# Designing a minibinder for a Pirellulaceae protein

The target is a carboxypeptidase regulatory-like domain-containing protein from Pirellulaceae, possibly just one domain of it. Its binding site combines β-strands with neighbouring loops.

Target sequence: MLAGCEEAKPGLKGVQGKVTVDGQPAPEGSQVSFNLVGGSYSFTTRTSATGEYSYLPPPQAPLEAGEYEVAVLPPPSQTTTDETGLSIEVKTKGAPKNYGKFSDPKSSGIKATLGGEVITLDIAVET

Starting 63-residue minibinder: QSFYEFFRRNGYEGREYYDWAYNFWFNYYAREYGIRDRREFDRIFRRNEREFAEYFYREFFAQ

Here is the predicted structure of the unmutated complex.
């Protein structure tokens, strides 16, 4: 064992799970956001092609411990390139580009307490 | 040049490193500068990807 090395990922803090929309795996790239209650901290991650997601940051840059409100957004429908050649994502107004109450952390009804051992949180979005 | 090229050249691949760095810097800018609009932050992040990637790698992975 060498000084200064982290040998394993003991005490990883974070969340993992699966997102479904109307009983089917969420579309690849669906956004899952976690918003700390009583603070400004938040993080977002995206689902895989099977609807699975995870956010398990390294212990040197851990998430903040506490209660989170969760929201789910569909994948962006298009991208655009600004004058510098950078890609940005643009969502089309008026399309079914969100999941109603599930896309607002304060109305989704989905909560998780993070900061301990990794938890599994499966999310079922109904549209 | 790009975030992914920097990490790939140092033996790290996958979108989790992007998400970790992105969320680290998003929260830094929200706390230090009050920038909480993700579209505004996304522009900052993408314009400075190389510096953000280098700092994040150096602080958390180059051990």
């Amino acid at each position: 064992m060498l000084a200064g090395c982290e040998e394993a990922k003991p005490g990883l803090k974070g969340v993992q799970g699966k997102v479904t929309v109307d009983g089917q795996p969420a579309p690849e790239g669906s956004q899952v956001s976690f918003n700390l209650v009583g603070g400004s901290y938040s993080f977002t991650t995206r689902t895989s092609a099977t609807g699975e997601y995870s956010y398990l940051p390294p212990p040197q840059a851990p998430l903040e411990a506490g209660e989170y409100e969760v929201a789910v957004l569909p994948p962006p429908s298009q991208t655009t390139t600004d004058e510098t050649g950078l890609s940005i994502e643009v969502k089309t107004k008026g399309a079914p580009k969100n999941y109603g109450k599930f896309s607002d952390p304060k109305s989704s009804g989905i909560k998780a307490t993070l900061g301990g051992e990794v938890i599994t949180l499966d999310i079922a979005v109904e549209t | 040049q790009s975030f992914y090229e920097f990490f790939r050249r140092n033996g790290y691949e996958g979108r989790e490193y992007y998400d970790w760095a992105y969320n680290f810097w998003f929260n830094y800018y929200a706390r230090e500068y009050g920038i909480r609009d993700r579209r505004e932050f996304d522009r900052i992040f993408r314009r400075n990807e190389r510096e953000f990637a280098e700092y994040f790698y150096r602080e958390f992975f180059a051990q």

Every structure and binding outcome here is computed, not measured.

The binder's second helix starts out against target Tyr41–Thr45 and Tyr55–Pro58. Its third helix reaches target Ser42, Pro58, Gln60, Ala61 and Ser87. Each variant makes two mutations in the working design, the best binder so far.

## 1. R15I and Y22E

Is this pair predicted to be beneficial, detrimental or neutral? Detrimental, so the starting design stays.

In helix 2, binder Tyr22 rests against target Thr44. Glu22 gives up that contact and, like Ile15, only grazes target Arg46, while the binder shifts position. Losing the aromatic ring may outweigh any gain from removing a positive charge near that arginine.

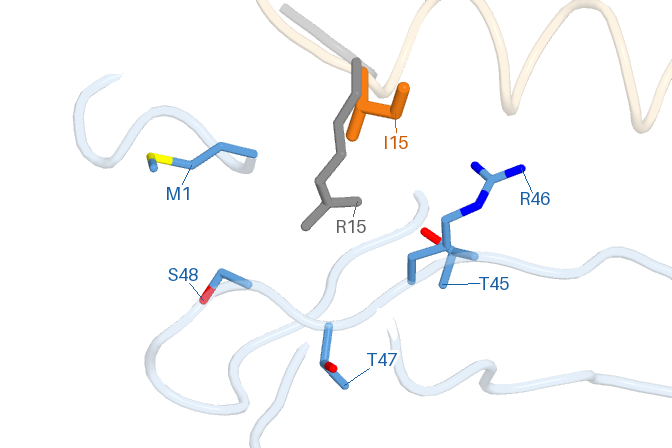
R15I near target Thr45, Arg46, Thr47 and Ser48, with the old side chain gray, the new one orange and target residues blue. In every panel, a dashed line is a polar contact in that particular model; the discussion ignores those that don't recur across predictions.

## 2. N48R and F60V

Will these mutations let the modelled binder engage the target more strongly? Yes, and this variant becomes the working design.

In helix 3, binder Phe60 lies against target Gln60 and Ala61, whereas Val60 keeps only Gln60. Position 48 makes no lasting contact before or after. A compact hydrophobic side chain seems sufficient beside this loop, but the contacts do not explain the gain.

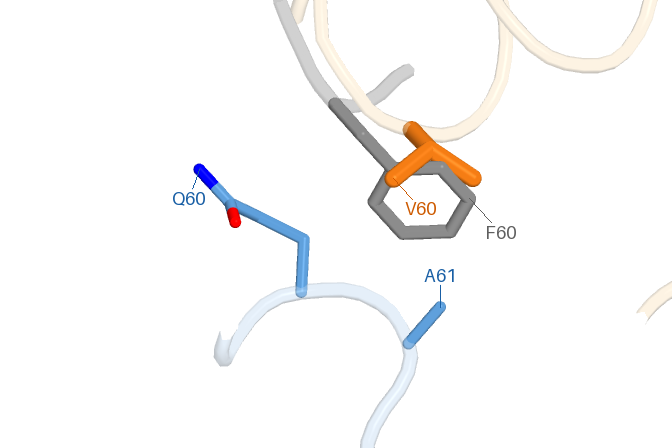
F60V beside target Gln60 and Ala61.

## 3. R36T and F56L

Is this variant expected to bind less or more avidly than the working design? Much less avidly, and it is dropped.

Binder Phe56 covers target Ala61, a contact Leu56 fails to keep. Loop residue 36 loses a faint touch on target Ser40. The binder moves, bringing its Phe24 onto target Ala61 and taking its Trp20 off target Leu56. Leucine may be too short to replace the ring.

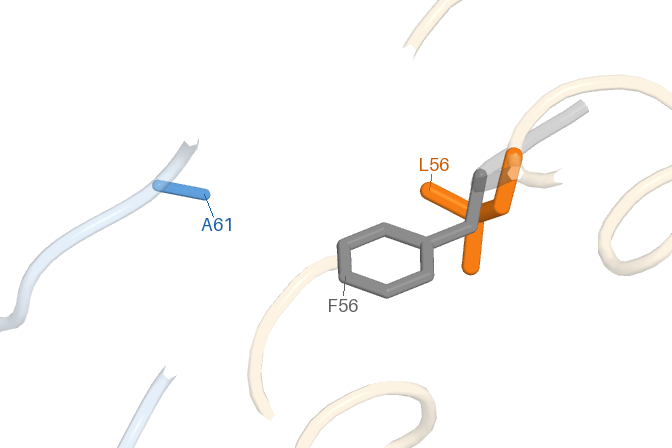
F56L near target Ala61.

## 4. N23S and V60Y

Does this pair give better predicted affinity? No, far poorer, so the working design stands.

No reliable bound arrangement emerges. In the working design, binder Asn23 nestles against target Phe43 and Tyr55 and hydrogen-bonds to the backbone of target Thr44. Serine shortens that reach, while tyrosine adds bulk beside target Gln60. Either could be responsible.

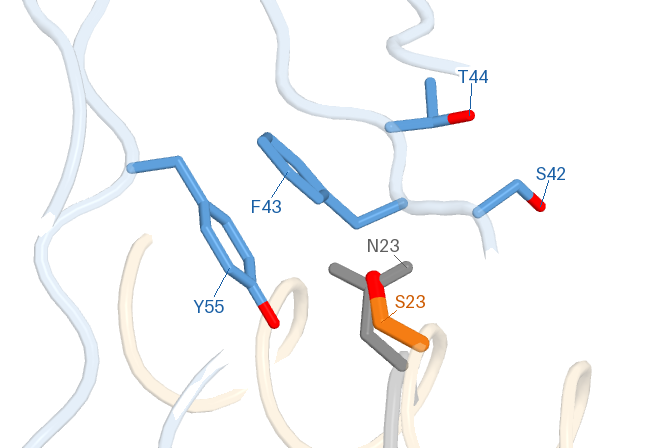
N23S among target Ser42, Phe43, Thr44 and Tyr55.

## 5. N27L and R36H

Do the predictions make these mutations helpful, harmful or neutral? Very harmful, and neither is kept.

Binder Asn27 leans on target Tyr41 and hydrogen-bonds to the backbone of target Ser42. Leucine is similar in size, but its side chain cannot hydrogen-bond. That may matter more than Arg36's slight touch on target Ser40, though the variant's placement is too uncertain to tell.

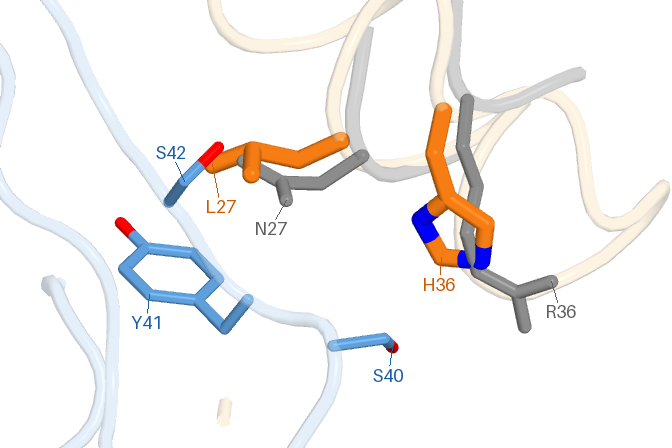
N27L and R36H laid onto the earlier design's pose, near target Ser40, Tyr41 and Ser42.

## 6. A30V and R36H

Is the binder predicted to grip more strongly with this pair? Yes, and both mutations enter the working design.

Binder Val30, in helix 2, now brushes target Ser40, while His36 gives up arginine's light contact there. Such small changes hardly explain the gain. Since His36 is tolerated here, N27L is the likelier cause of the previous loss.

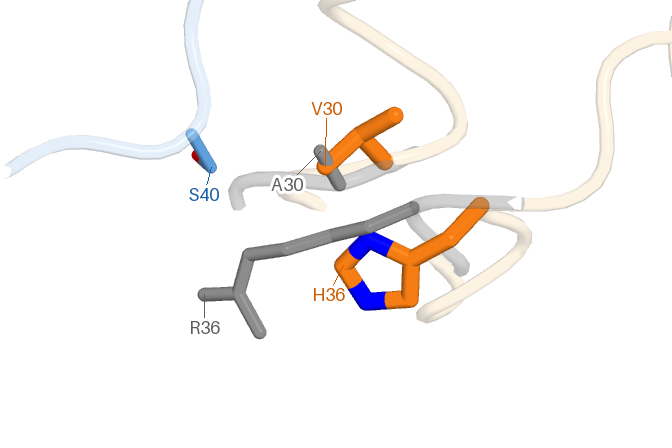
R36H and A30V near target Ser40.

## 7. N27S and R38K

Should we expect less avid or more avid binding? Far less avid, so the working design is unchanged.

The binder finds no dependable position. Both original residues hydrogen-bond to target Ser42, Asn27 from helix 2 and Arg38 from helix 3. Serine remains polar and lysine remains positive, so reach and bonding geometry probably matter beyond general chemical character.

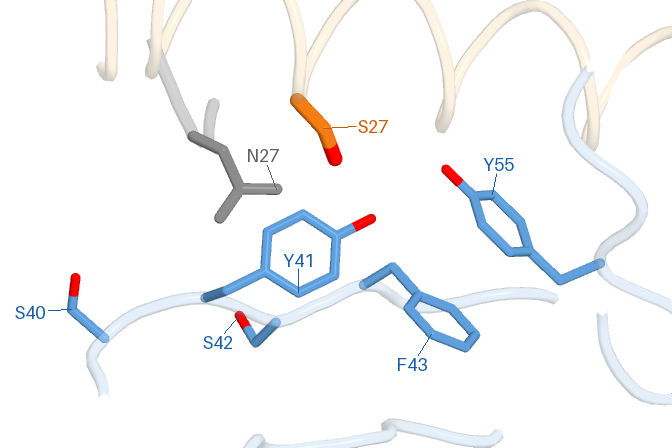
N27S near target Ser40, Tyr41, Ser42, Phe43 and Tyr55.

## 8. W20V and N23W

Does the computed affinity improve with these mutations? No, it falls sharply, and the variant is set aside.

Binder Trp20 spreads across target Tyr55, Leu56, Pro57 and Pro58, a surface valine is too small to cover. Tryptophan at 23 may meanwhile crowd the space where asparagine meets the target strand. These remain inferences, since no trustworthy complex is predicted.

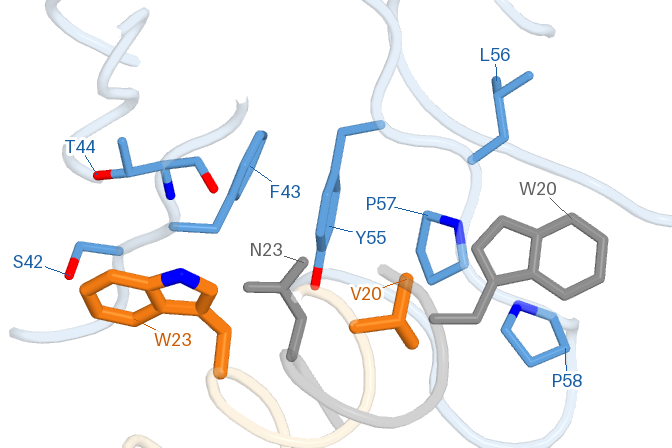
N23W and W20V beside target Ser42–Thr44 and Tyr55–Pro58.

## 9. R38D and F56L

Is the predicted effect favorable, unfavorable or neutral? Strongly unfavorable, and the pair is discarded.

Short, negative Asp38 loses arginine's hydrogen bond to target Ser42, and Leu56 again misses target Ala61. Binder Tyr22 also leaves target Thr44. Binder Asp19 gains a salt bridge to target Arg46 but loses target Tyr55, and the new charge pair apparently cannot make up for the losses.

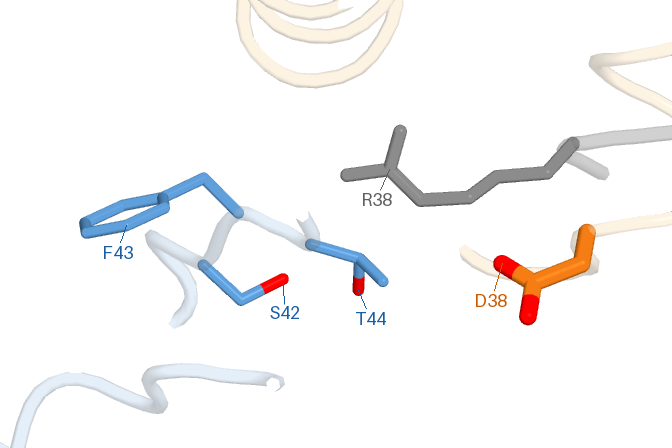
R38D near target Ser42, Phe43 and Thr44.

## 10. N27R and R43D

Will this variant hold the target more strongly in the model? No, much less strongly, so it goes no further.

Its bound position is uncertain. Binder Arg43 has no steady target contact, which points toward position 27: arginine may be too long to reproduce asparagine's bond to the target Ser42 backbone. The charge reversal at 43 could also disturb helix 3.

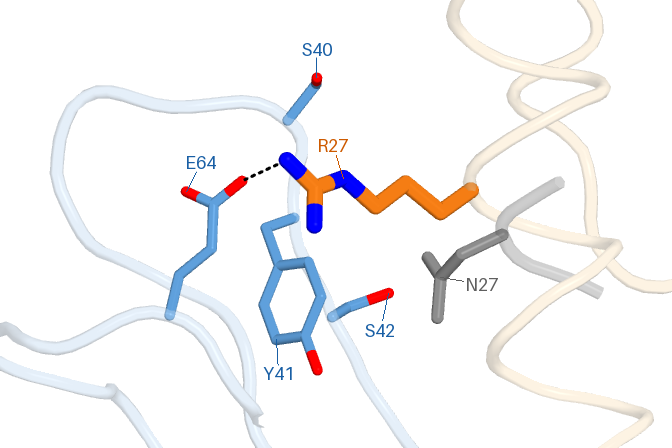
N27R near target Ser40, Tyr41, Ser42 and Glu64.

## 11. N23D and R47M

Is predicted binding less or more avid with this pair? Far less avid, and the working design remains.

No convincing complex forms. Aspartate keeps the shape of binder Asn23 but loses its hydrogen-bond donor and would put a negative charge against target Phe43 and Tyr55. This seems a likelier cause than replacing binder Arg47, which makes no lasting target contact.

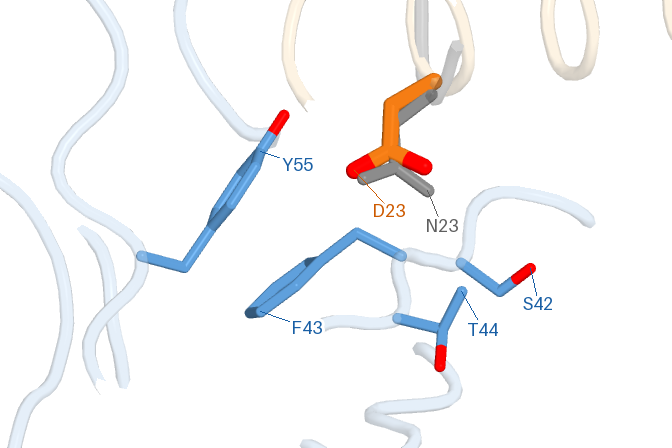
N23D laid onto the earlier design's pose, near target Ser42, Phe43, Thr44 and Tyr55.

## 12. N23D and F61Q

Do these mutations raise the expected affinity? No, it is far poorer, and both are left behind.

Again the binder cannot be placed reliably. Glutamine removes the ring that binder Phe61 sets against target Pro58 and Gln60. Because N23D accompanies a similar collapse with a different partner, the cost of F61Q itself is unknown.

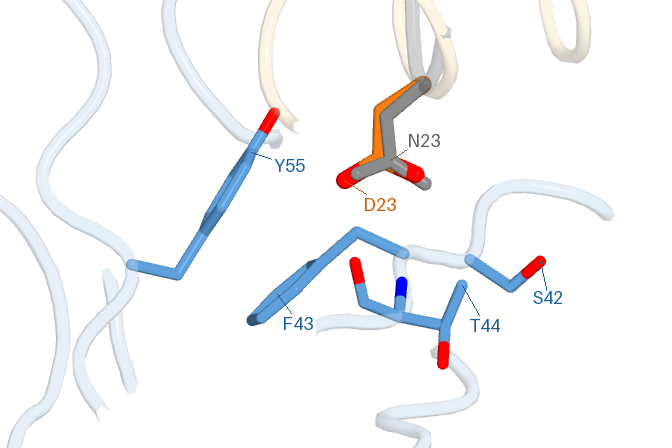
N23D overlaid on the earlier design's pose, beside target Ser42, Phe43, Thr44 and Tyr55.

## 13. N23S and R43N

Would the model call this pair beneficial, detrimental or neutral? Detrimental, so it is not carried forward.

Binder Ser23 keeps asparagine's contacts with target Phe43 and Tyr55 and the hydrogen bond to the Thr44 backbone. Binder position 43 stays off the target. The contacts do not explain the decline, but they suggest that a small, neutral polar residue can fit at 23, and that V60Y contributed to variant 4's larger loss.

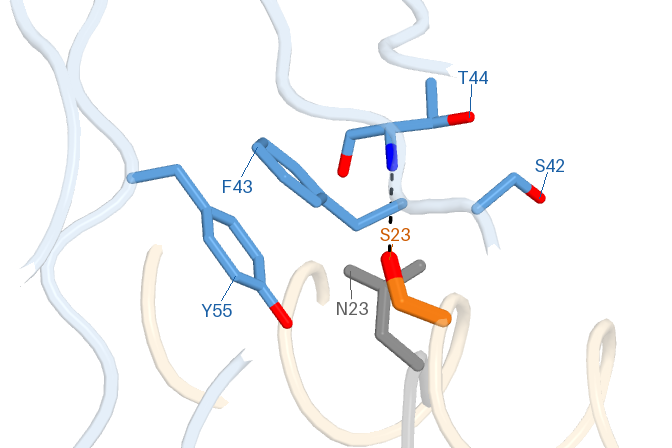
N23S next to target Ser42, Phe43, Thr44 and Tyr55.

## 14. N23V and R38I

Will these mutations strengthen the predicted engagement? No, they weaken it greatly, and the working design holds.

Binder Val23 touches target Tyr41, Phe43 and Tyr55 but loses the hydrogen bond to Thr44. Ile38 loses the one to target Ser42. The binder shifts, and its Asp19 lets go of target Thr45 and Tyr55. Hydrophobic contact seems a poor substitute for hydrogen bonds along this strand.

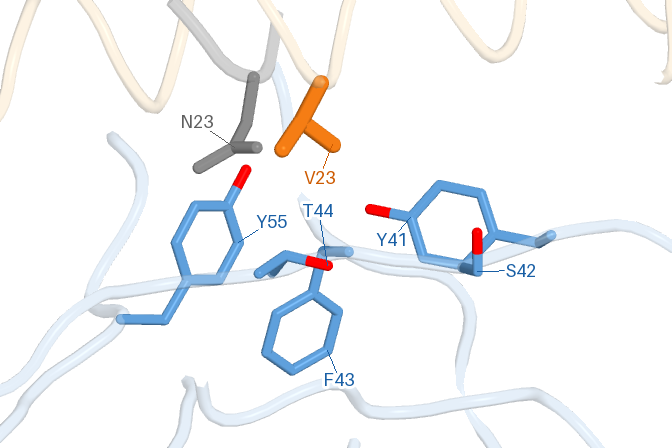
N23V among target Tyr41, Ser42, Phe43, Thr44 and Tyr55.

## 15. F56Y and V60S

Does the modelled variant bind less or more avidly? Much less avidly, and it is not adopted.

Binder Tyr56 loses target Ala61, and Ser60 loses target Gln60. As the binder moves, its Phe61 leaves target Pro58 and its Phe7 arrives there. Binder Asp19 again pairs with target Arg46. Both mutations add a hydroxyl group, suggesting that this target loop prefers nonpolar partners.

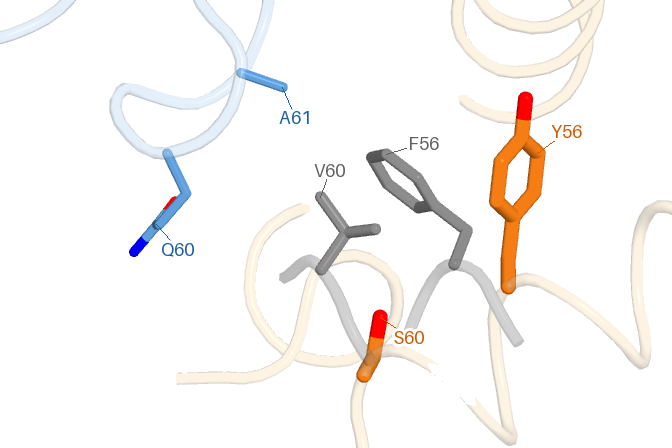
V60S and F56Y near target Gln60 and Ala61.

## 16. W20M and N27I

Is the predicted affinity any better with this pair? No, it is far poorer, and the working design is retained.

The model cannot settle on a bound arrangement. Flexible methionine lacks the flat face that binder Trp20 offers target Pro57 and Pro58. Isoleucine cannot supply Asn27's side-chain bond to target Ser42. Either loss could unseat helix 2.

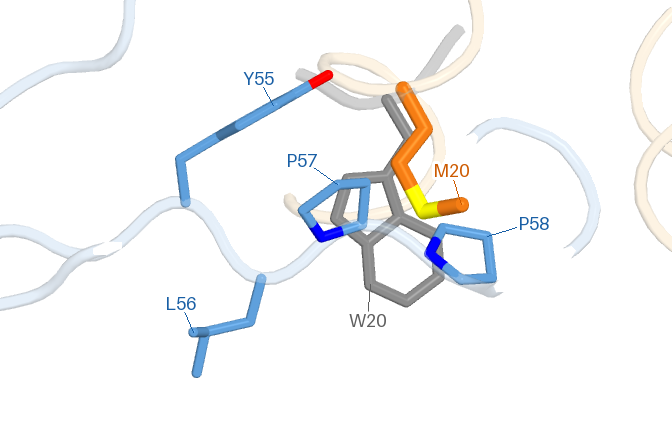
W20M laid onto the earlier design's pose, beside target Tyr55, Leu56, Pro57 and Pro58.

## 17. A21V and A53G

Are these mutations computed to help, hurt or make no difference? They help, and the variant becomes the working design.

Neither binder position contacts the target steadily, before or after. However, binder Trp20 trades its contact with target Tyr55 for a hydrogen bond to the backbone of target Leu56. A larger side chain in helix 2 and a smaller one in helix 3 may adjust the binder's internal packing and reseat the tryptophan, though neither mutation can be credited alone.

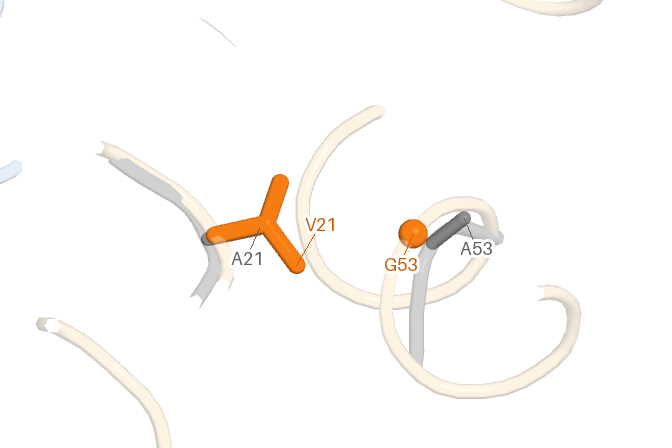
A21V and A53G, with no target residue close enough to be drawn.

## 18. D19S and R38N

Will this pair make the binder engage more strongly in the prediction? No, much less strongly, so the working design stays.

No reliable complex results. Binder Asp19 normally hydrogen-bonds to target Thr45 and touches Tyr55, while binder Arg38 bonds to target Ser42 and lies along Thr44. Both replacements are shorter and uncharged, so they may fail to reach the strand.

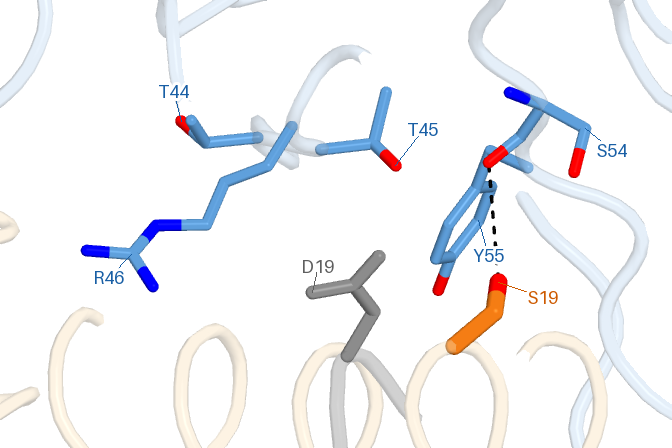
D19S near target Thr44, Thr45, Arg46, Ser54 and Tyr55.

## The best design

Variant 17 is the best overall, carrying A21V, A30V, R36H, N48R, A53G and F60V. Its predicted binding is far better than the starting design's, and its interface is modelled with confidence.

Final sequence: QSFYEFFRRNGYEGREYYDWVYNFWFNYYVREYGIHDRREFDRIFRRREREFGEYFYREVFAQ

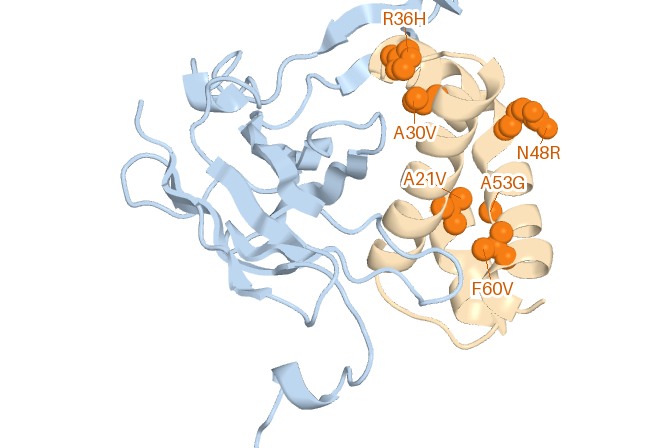
The whole final complex, with the target pale blue, the binder pale orange and side chains that differ from the start as orange spheres.

## What this target wants

The predictions favor hydrogen-bonding side chains along the target's Ser42–Thr45 strand. Binder Asp19 meets Thr45, Asn23 meets the Thr44 backbone, and Asn27 and the long Arg38 meet Ser42. Serine can keep the contacts at 23, though neither variant containing it improves.

They also favor rings and nonpolar surfaces around that strand. Binder Trp20 covers target Pro57 and Pro58, Tyr22 rests on target Thr44, Phe56 on target Ala61, and Phe61 on target Pro58. A compact valine at 60 suffices against target Gln60.

Because mutations come in pairs, individual effects remain inferences. Still, the predictions argue against charge or hydrophobic side chains at 23 and 27, replacing Arg38, shrinking Trp20, or putting leucine or tyrosine at 56. The predicted gains all leave the hydrogen-bonding residues intact and come from changes at the rim of the interface or away from it.